Mutating a nanobody against a bacterial Fido domain-containing protein

Target, a bacterial Fido domain-containing protein: MMRYLTVEEVILIHEYVLQLYGGVPGIRSIALLESAVHRPVTSFGGSDLYLSVFDKSASLIHAIIKNHPFVDGNKRTAIVSGIVFLRMNKYKLVVSEKRLIKLALDIADSEISLDDLSEFLKSYSVFK

Starting nanobody, numbered sequentially rather than by an antibody scheme: EVQLVESGGGLVQAGGSLRLSCVASGITDSDYLMAWYRQPPGNERDWVATIYDDETEYADSVKGRFTVSRDNAKNTLYLQMNSLEPEDTATYYCWDNRRRIWGQGTLVTVSS

Predicted starting complex, target first:
């Protein structure tokens, strides 16, 4: 059964990111945060929009970056949330943090698509 | 077109060593993620080790005993298994993560 992050868990991840990397605390919009965190479970006509664990993780990362729900640390929070989501679902992402930060910048600049992100996560994740 | 062929399995006594090989045929690229898995008799396939570029990761049960390596010139993935225990008895499979294919497997039996 698929395991999902809660809004509260993403807030905890954000606090962790600020402890490690610094930045101004605060949630810019709770509505945008809720929208982002619930993106992986979006459905239409009784069917999930995002089917694979990689599609769901990609949707979470993409939504946090694009919705920008925090004052600071949105990119790092998105990346860590995606990694935690994969791990909760028995996948280990095997790439460097530097490569992931570049990916987050490319998402923010609209240089890659959600499908490209999903394929990247699939290519660099192993089942544990 | 692409095949993975494992070799090097066999019967070994506890405390012994084996080196497994996985030759990838029909492949011209390199530096992609590969892994070893094992399937103990009557159980599901379990992850053992991963290699990606110069980075390696290991399951806790094999850390310090097993070493994964790769020779890209030969398209060959290796698993050096030391200090083998009866619990290591399994069919060992090579996994190509880019192409999502398995090898045929090689049986390792560790006797007490």
């Amino acid at each position: 059964m698929m395991r999902y992050l809660t809004v509260e868990e993403v807030i905890l991840i954000h606090e962790y990111v600020l402890q490690l990397y610094g930045g101004v605390p605060g949630i810019r919009s709770i509505a945008l945060l809720e929208s982002a965190v619930h993106r992986p479970v979006t459905s239409f006509g009784g069917s999930d929009l995002y089917l694979s664990v990689f599609d769901k993780s990609a949707s979470l990362i993409h939504a946090i970056i694009k919705n920008h729900p925090f004052v600071d640390g949105n990119k790092r929070t998105a990346i860590v949330s995606g990694i935690v989501f994969l791990r909760m679902n028995k996948y280990k992402l095997v790439v460097s943090e530097k490569r992931l930060i570049k990916l987050a910048l490319d998402i923010a600049d609209s240089e890659i698509s959600l499908d490209d992100l999903s394929e990247f996560l699939k290519s660099y994740s192993v089942f544990k | 077109e692409v095949q993975l062929v494992e070799s090097g399995g066999g019967l070994v006594q506890a405390g012994g060593s084996l080196r497994l090989s996985c030759v990838a045929s029909g492949i011209t690229d390199s530096d992609y993620l590969m892994a070893w898995y094992r399937q103990p008799p009557g159980n599901e396939r379990d992850w053992v080790a991963t290699i990606y570029d110069d980075e390696t990761e290991y399951a806790d049960s094999v850390k310090g005993r097993f070493t994964v390596s790769r020779d890209n010139a030969k398209n060959t993935l290796y698993l050096q298994m030391n200090s083998l225990e009866p619990e290591d008895t399994a069919t060992y499979y090579c996994w190509d993560n880019r192409r999502r294919i398995w090898g045929q497997g090689t049986l390792v039996t560790v006797s007490s």

All structures and binding changes described here were predicted by computer, and none was measured in the lab.

1. The first step combined L33->I in the binder's CDR1 with R100->K in CDR3. L33 had rested against target Y124 and V126, and R100 had hydrogen-bonded to the backbone of target K122. Against the incumbent, here the starting design, the variant lost on predicted affinity. No reliable complex emerged, so the loss could not be traced to either of these conservative mutations.

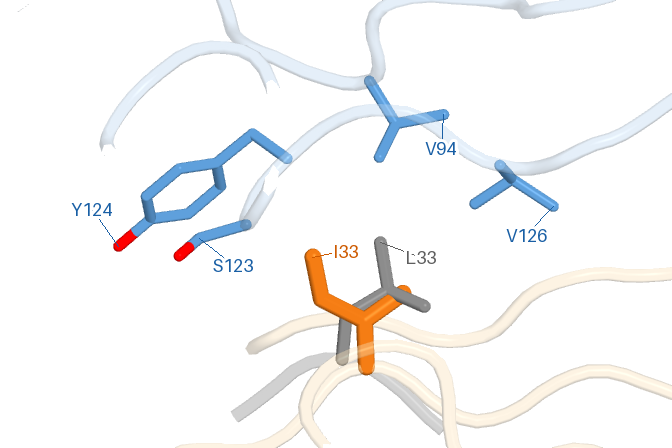
L33->I near target V94, S123, Y124 and V126, with the old side chain gray, the new one orange and target residues blue. These views use one predicted model apiece and draw its polar contacts as dashes; the text goes by what most predictions agree on, which may be fewer bonds.

2. E55->F replaced a CDR2 glutamate that had no lasting contact with the target. Checked in silico, it looked like an upgrade and became the incumbent. F55 lay against target V94, V95 and S96, while binder Y52 stopped packing on V94 and V95. An aromatic ring probably suited this largely nonpolar patch better than a carboxylate did.

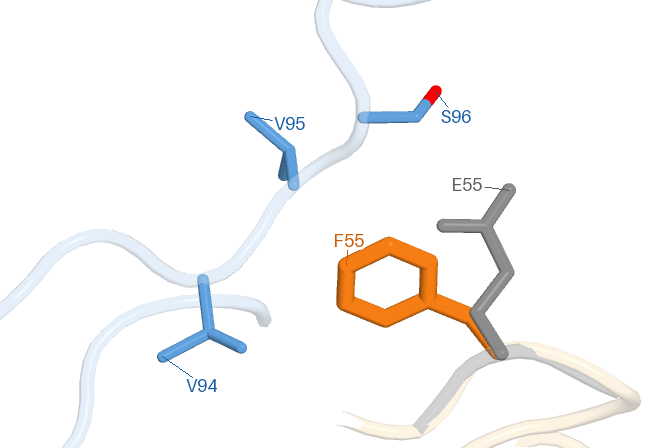
E55->F near target V94, V95 and S96, with the old binder laid onto the new pose.

3. L33->P was paired with R98->K. L33 had touched target Y124 and V126, whereas R98 in CDR3 had no steady partner. The direction of predicted binding was steeply downward, and the pair was dropped. The variant could not be placed with confidence. Suspicion fell on position 33, the one in contact, though this step did not isolate it.

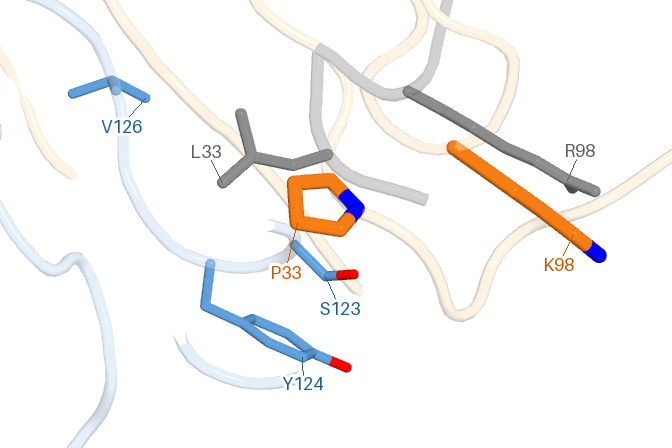
L33->P and R98->K with target S123, Y124 and V126.

4. D29->I, Y52->L and R98->K came together. Only Y52, in CDR2, had engaged the target, hydrogen-bonding to the V94 backbone and leaning on Y124. For this variant, modelled affinity declined sharply, and the incumbent stayed. There was no trustworthy pose to inspect, but losing the tyrosine's contacts in these surroundings was a plausible cause.

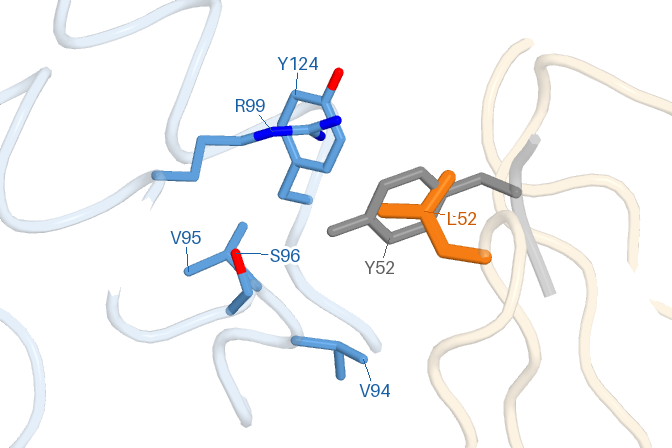
Y52->L with target V94, V95, S96, R99 and Y124.

5. Y52->D and R100->H altered the tyrosine that met target V94 and Y124 and the arginine bonded to the target K122 backbone. Computed affinity turned out far lower, and neither was kept. The binding mode was uncertain. A charge beside nonpolar target side chains may have been costly, as may histidine's shorter reach.

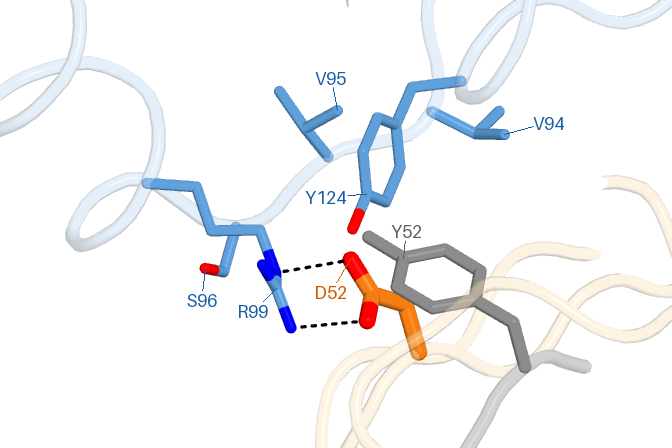
Y52->D with target V94, V95, S96, R99 and Y124.

6. Y52->I changed only the tyrosine contacting target V94 and Y124. Against the incumbent, the variant lost heavily on predicted affinity and was discarded. No convincing complex was found. With the rest of the binder as it stood, isoleucine apparently could not substitute for the ring and its hydrogen bond.

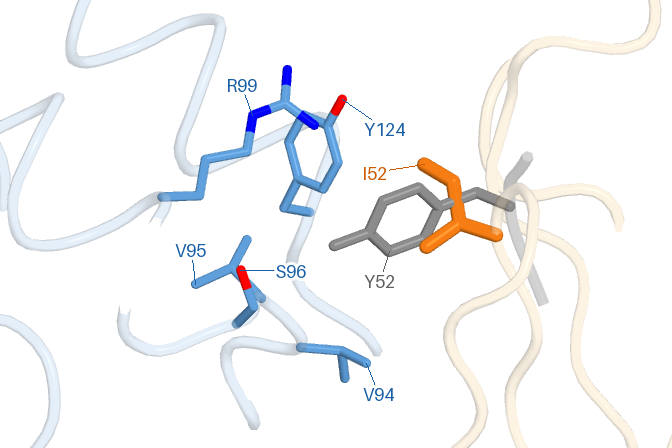
Y52->I with target V94, V95, S96, R99 and Y124.

7. L33->P was tried alone, replacing the leucine on target Y124 and V126. Checked in silico, it looked like a major downgrade and was set aside. The pose was again unreliable. This mutation sufficed to account for step 3, perhaps because the smaller residue left a gap that its neighbours, as they then were, could not close.

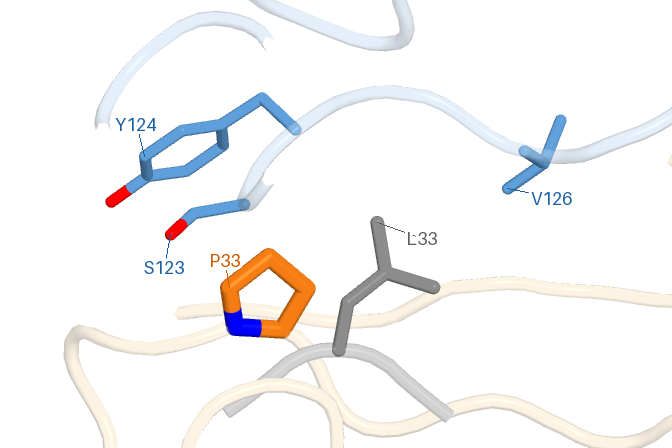
L33->P with target S123, Y124 and V126.

8. L33->V put a shorter, beta-branched side chain where leucine had met target Y124 and V126. Predicted binding moved sharply downward, so L33 remained. No dependable structure was obtained. Nonpolar character alone seemed insufficient here, which suggested that shape mattered too.

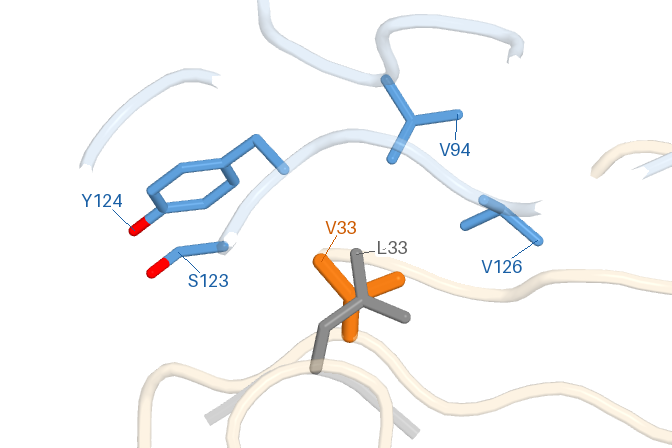
L33->V with target V94, S123, Y124 and V126.

9. S30->D, Y52->D and F55->V were combined. S30 had no stable contact, Y52 had engaged target V94 and Y124, and F55 had covered target V94, V95 and S96. For this variant, computed affinity declined greatly, and nothing was retained. The binder had no well-defined placement. Removing both aromatic rings and adding a charge near V94 was a likely explanation.

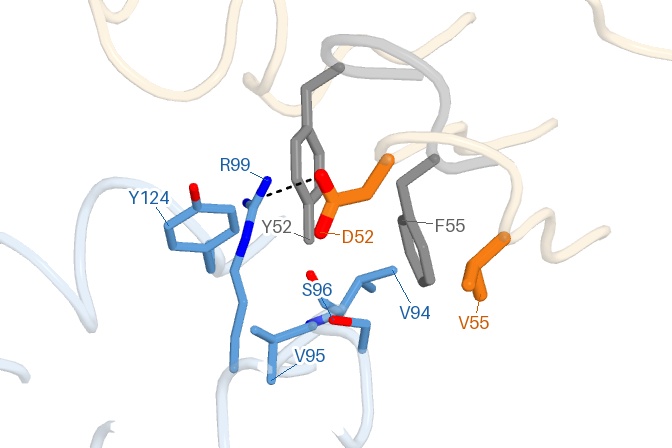
Y52->D and F55->V with target V94, V95, S96, R99 and Y124.

10. L33->P and Y52->L were combined. Both old residues had touched target Y124, with L33 also on V126 and Y52 bonded to the V94 backbone. Predicted affinity turned out far higher, and this became the incumbent. P33 kept the contacts with target Y124 and V126, and L52 packed against V94 and Y124. Binder D31 gained a backbone hydrogen bond to target Y124, and binder Y32 settled onto S123 and Y124. Meanwhile, binder W47 released target K92 and V126, and F55 released V95. Each mutation had appeared in losing variants without the other, so their effects seemed coupled: shrinking both side chains may have let CDR1 close around Y124.

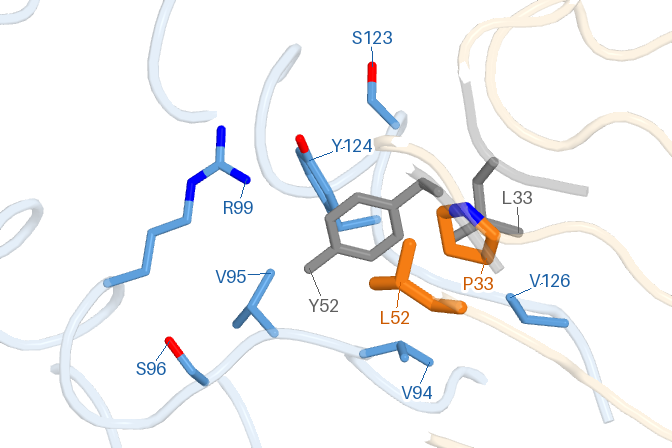
L33->P and Y52->L with target V94, V95, S96, R99, S123, Y124 and V126.

11. D54->E, E57->D and R98->K each preserved charge. D54 had no steady partner, E57 had formed salt bridges with target K92 and K128, and R98 now grazed target S123. Against the incumbent, the variant won on predicted affinity and replaced it. E54 stayed free and D57 kept the bridges. K98 paired with target E119 and hydrogen-bonded to S123, while binder N97 gained packing on V126. The lysine's contacts were the likeliest reason, though it was not tested alone.

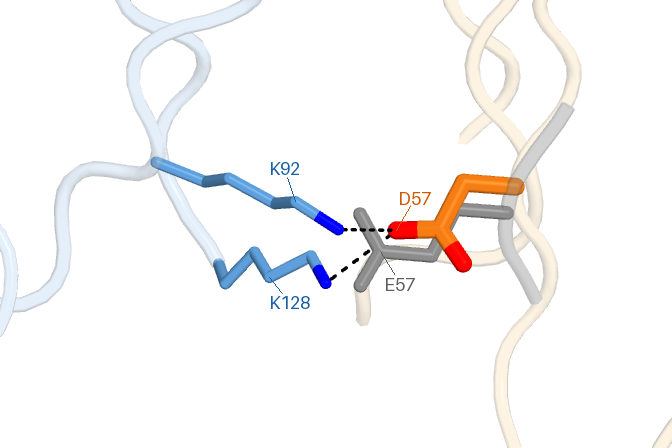
E57->D with target K92 and K128.

12. Y32->G and F55->I replaced rings that had rested on target S123 and Y124 and on target V94, respectively. Checked in silico, the pair looked like a wash and was not adopted. G32 only brushed Y124, but I55 reached V94 and V95, and binder T50 also met V94. Gains in CDR2 may have offset a loss in CDR1, or neither ring was essential.

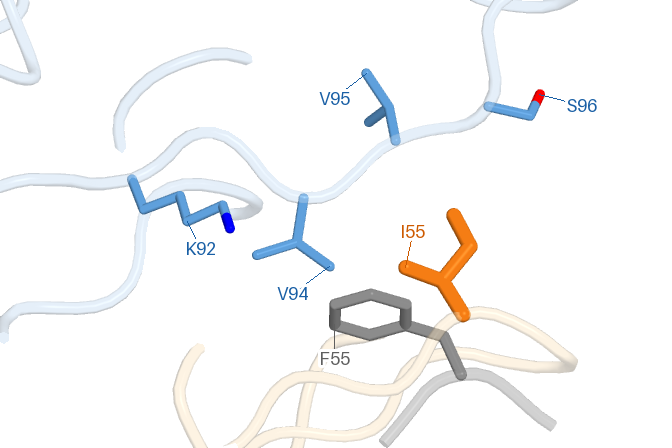
F55->I with target K92, V94, V95 and S96.

13. S30->G removed a CDR1 side chain with no persistent target contact. Predicted binding moved in no clear direction, and the incumbent stood. G30 made no steady contact either, as would suit a tolerant position outside the interface.

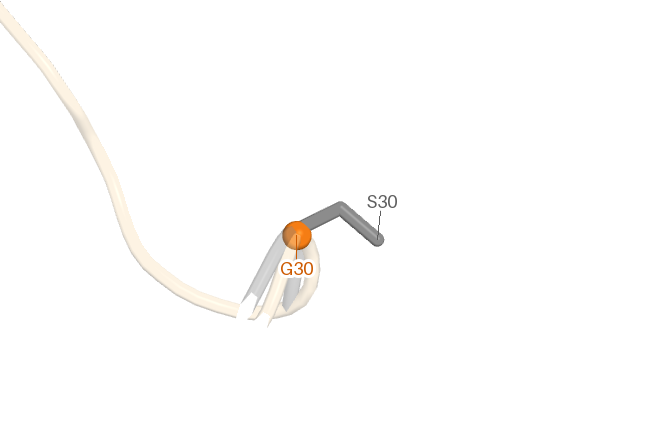
S30->G, with no target residue close enough to be drawn.

14. D31->G, D57->Q and R100->Y were made together. The D31 backbone had bonded to target Y124, and D57 had bridged to target K92 and K128. R100 had bonded to the target K122 backbone and lain against that residue despite their like charges. For this variant, modelled affinity declined steeply, and it was dropped. G31 kept its bond, but Q57 merely touched K92 and Y100 merely touched K122. The lost salt bridges, the lost hydrogen bond, or both were probably responsible.

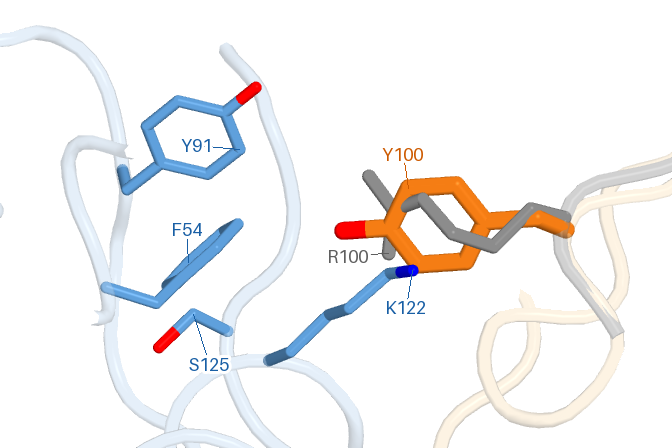
R100->Y with target F54, Y91, K122 and S125.

15. P33->L, L52->Y and F55->E restored starting residues. P33 had contacted target Y124 and V126, L52 had contacted V94 and Y124, and F55 had contacted V94. Computed affinity turned out far lower, and the incumbent stayed. L33 touched target V94, Y124 and V126, and Y52 hydrogen-bonded to target R99 and Y124, but E55 found no partner. Binder D31 and Y32 lost their hold, although W47 regained target K92. This supported the idea that the smaller pair at 33 and 52 let CDR1 engage.

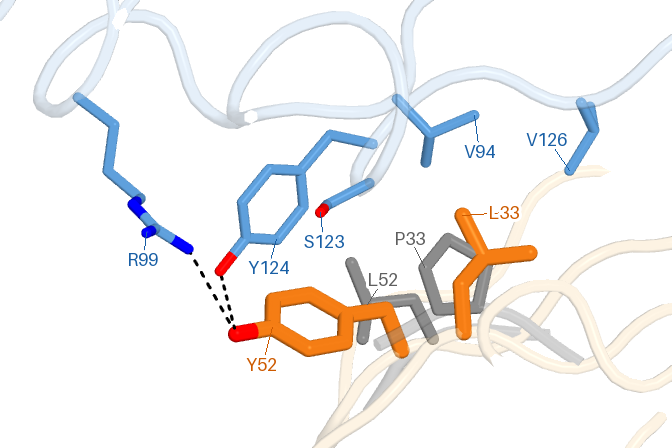
P33->L and L52->Y with target V94, R99, S123, Y124 and V126.

16. D29->I, S30->G and A35->V all fell in CDR1. D29 and S30 had no stable contacts, and A35 had scarcely reached target V126. Against the incumbent, the variant won on predicted affinity, and all three were carried forward. V35 packed against V126, while I29 and G30 remained unengaged. Better filling beside V126 was the simplest inference, though a contribution from the other mutations was not excluded.

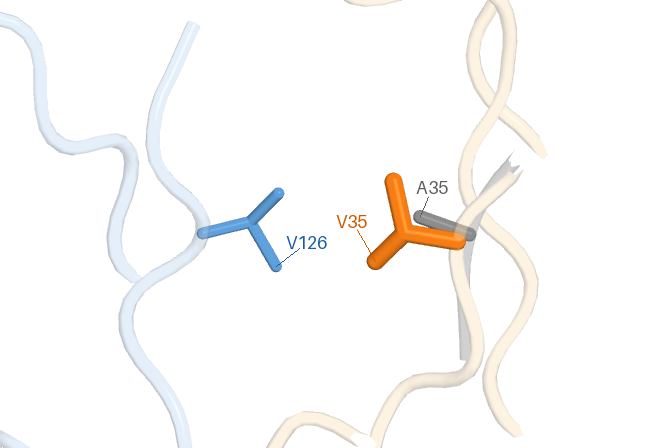
A35->V with target V126.

17. N97->D changed a CDR3 amide that had hydrogen-bonded to the backbone of target S123 and S125. Checked in silico, it looked like a severe downgrade and was rejected. D97 made only glancing contact along target K122 to V126. Aspartate has nearly the same shape but lacks the amide's hydrogen-bond donor, so it probably could not satisfy the backbone carbonyls.

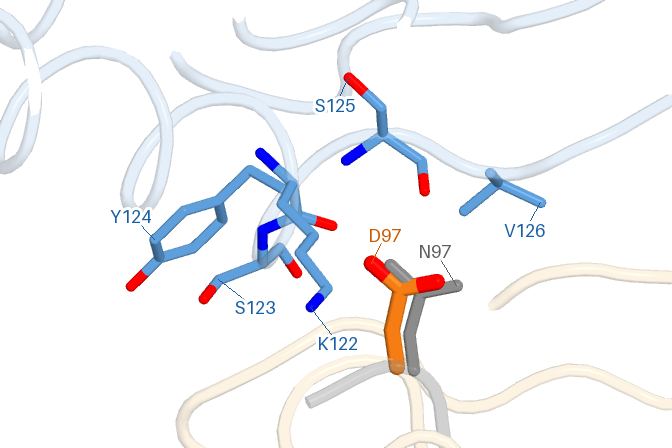
N97->D with target K122, S123, Y124, S125 and V126.

18. P33->A, D57->A and R100->H were combined. P33 had sat on target Y124 and V126, D57 had paired with K92 and K128, and R100 had held K122. The direction of predicted binding was strongly downward, and none was kept. Without a credible pose the causes could not be separated, since packing, charge pairing and a hydrogen bond were all at risk.

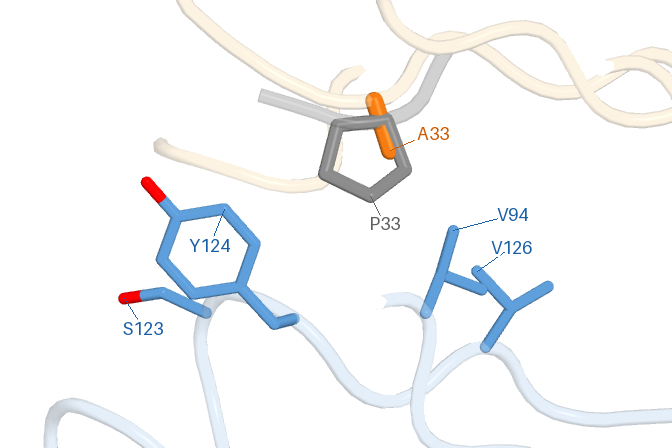
P33->A with target V94, S123, Y124 and V126, the variant laid onto the earlier design's pose.

19. D31->G was tried alone, at a residue whose backbone had hydrogen-bonded to target Y124. For this variant, predicted affinity held about steady, and the incumbent remained. G31 made the same bond, which needed no side chain. That pointed to positions 57 and 100 as the likelier sources of the loss in step 14.

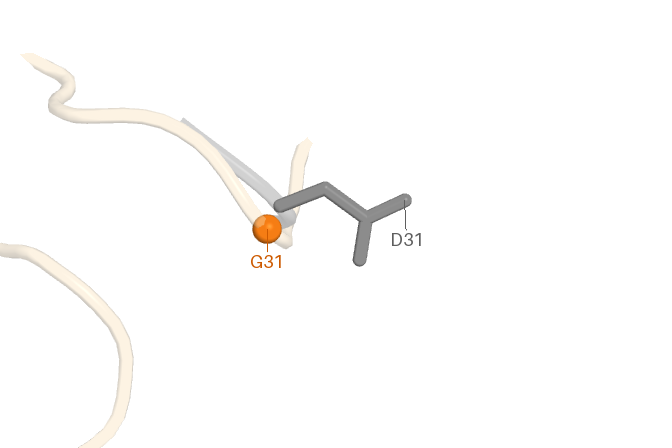
D31->G, with no target residue drawn.

The best design came from step 16 and was predicted to bind far better than the start, with a confidently modelled interface. It carried D29->I, S30->G, L33->P, A35->V, Y52->L, D54->E, E55->F, E57->D and R98->K.

Final sequence: EVQLVESGGGLVQAGGSLRLSCVASGITIGDYPMVWYRQPPGNERDWVATILDEFTDYADSVKGRFTVSRDNAKNTLYLQMNSLEPEDTATYYCWDNKRRIWGQGTLVTVSS

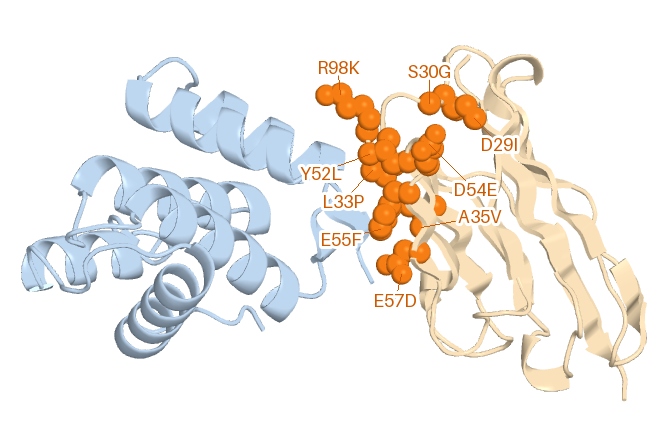
The whole final complex, with the target pale blue, the binder pale orange and the side chains that differ from the start as orange spheres.

The predictions favored compact nonpolar packing around target V94, Y124 and V126. Binder P33 and L52 supplied it as a pair, apparently letting Y32 and the backbone of residue 31 reach Y124. V35 added contact with V126, and position 55 did better with phenylalanine than with glutamate. In the framework, Y37 bonded to the target F127 backbone and W47 lay against K128, though neither was varied.

Around that core, the predictions favored an amide at binder position 97 for the backbone of target S123 and S125. Less directly, since these positions changed only alongside others, they favored an acid at 57 for target K92 and K128, lysine at 98 for E119 and S123, and arginine at 100 for the K122 backbone. Binder positions 30 and 31 tolerated glycine. The changes to avoid, by these predictions, were aspartate at 97, combinations that put aspartate at 52 or stripped the polar contacts of 57 and 100, and shrinking only one of residues 33 and 52.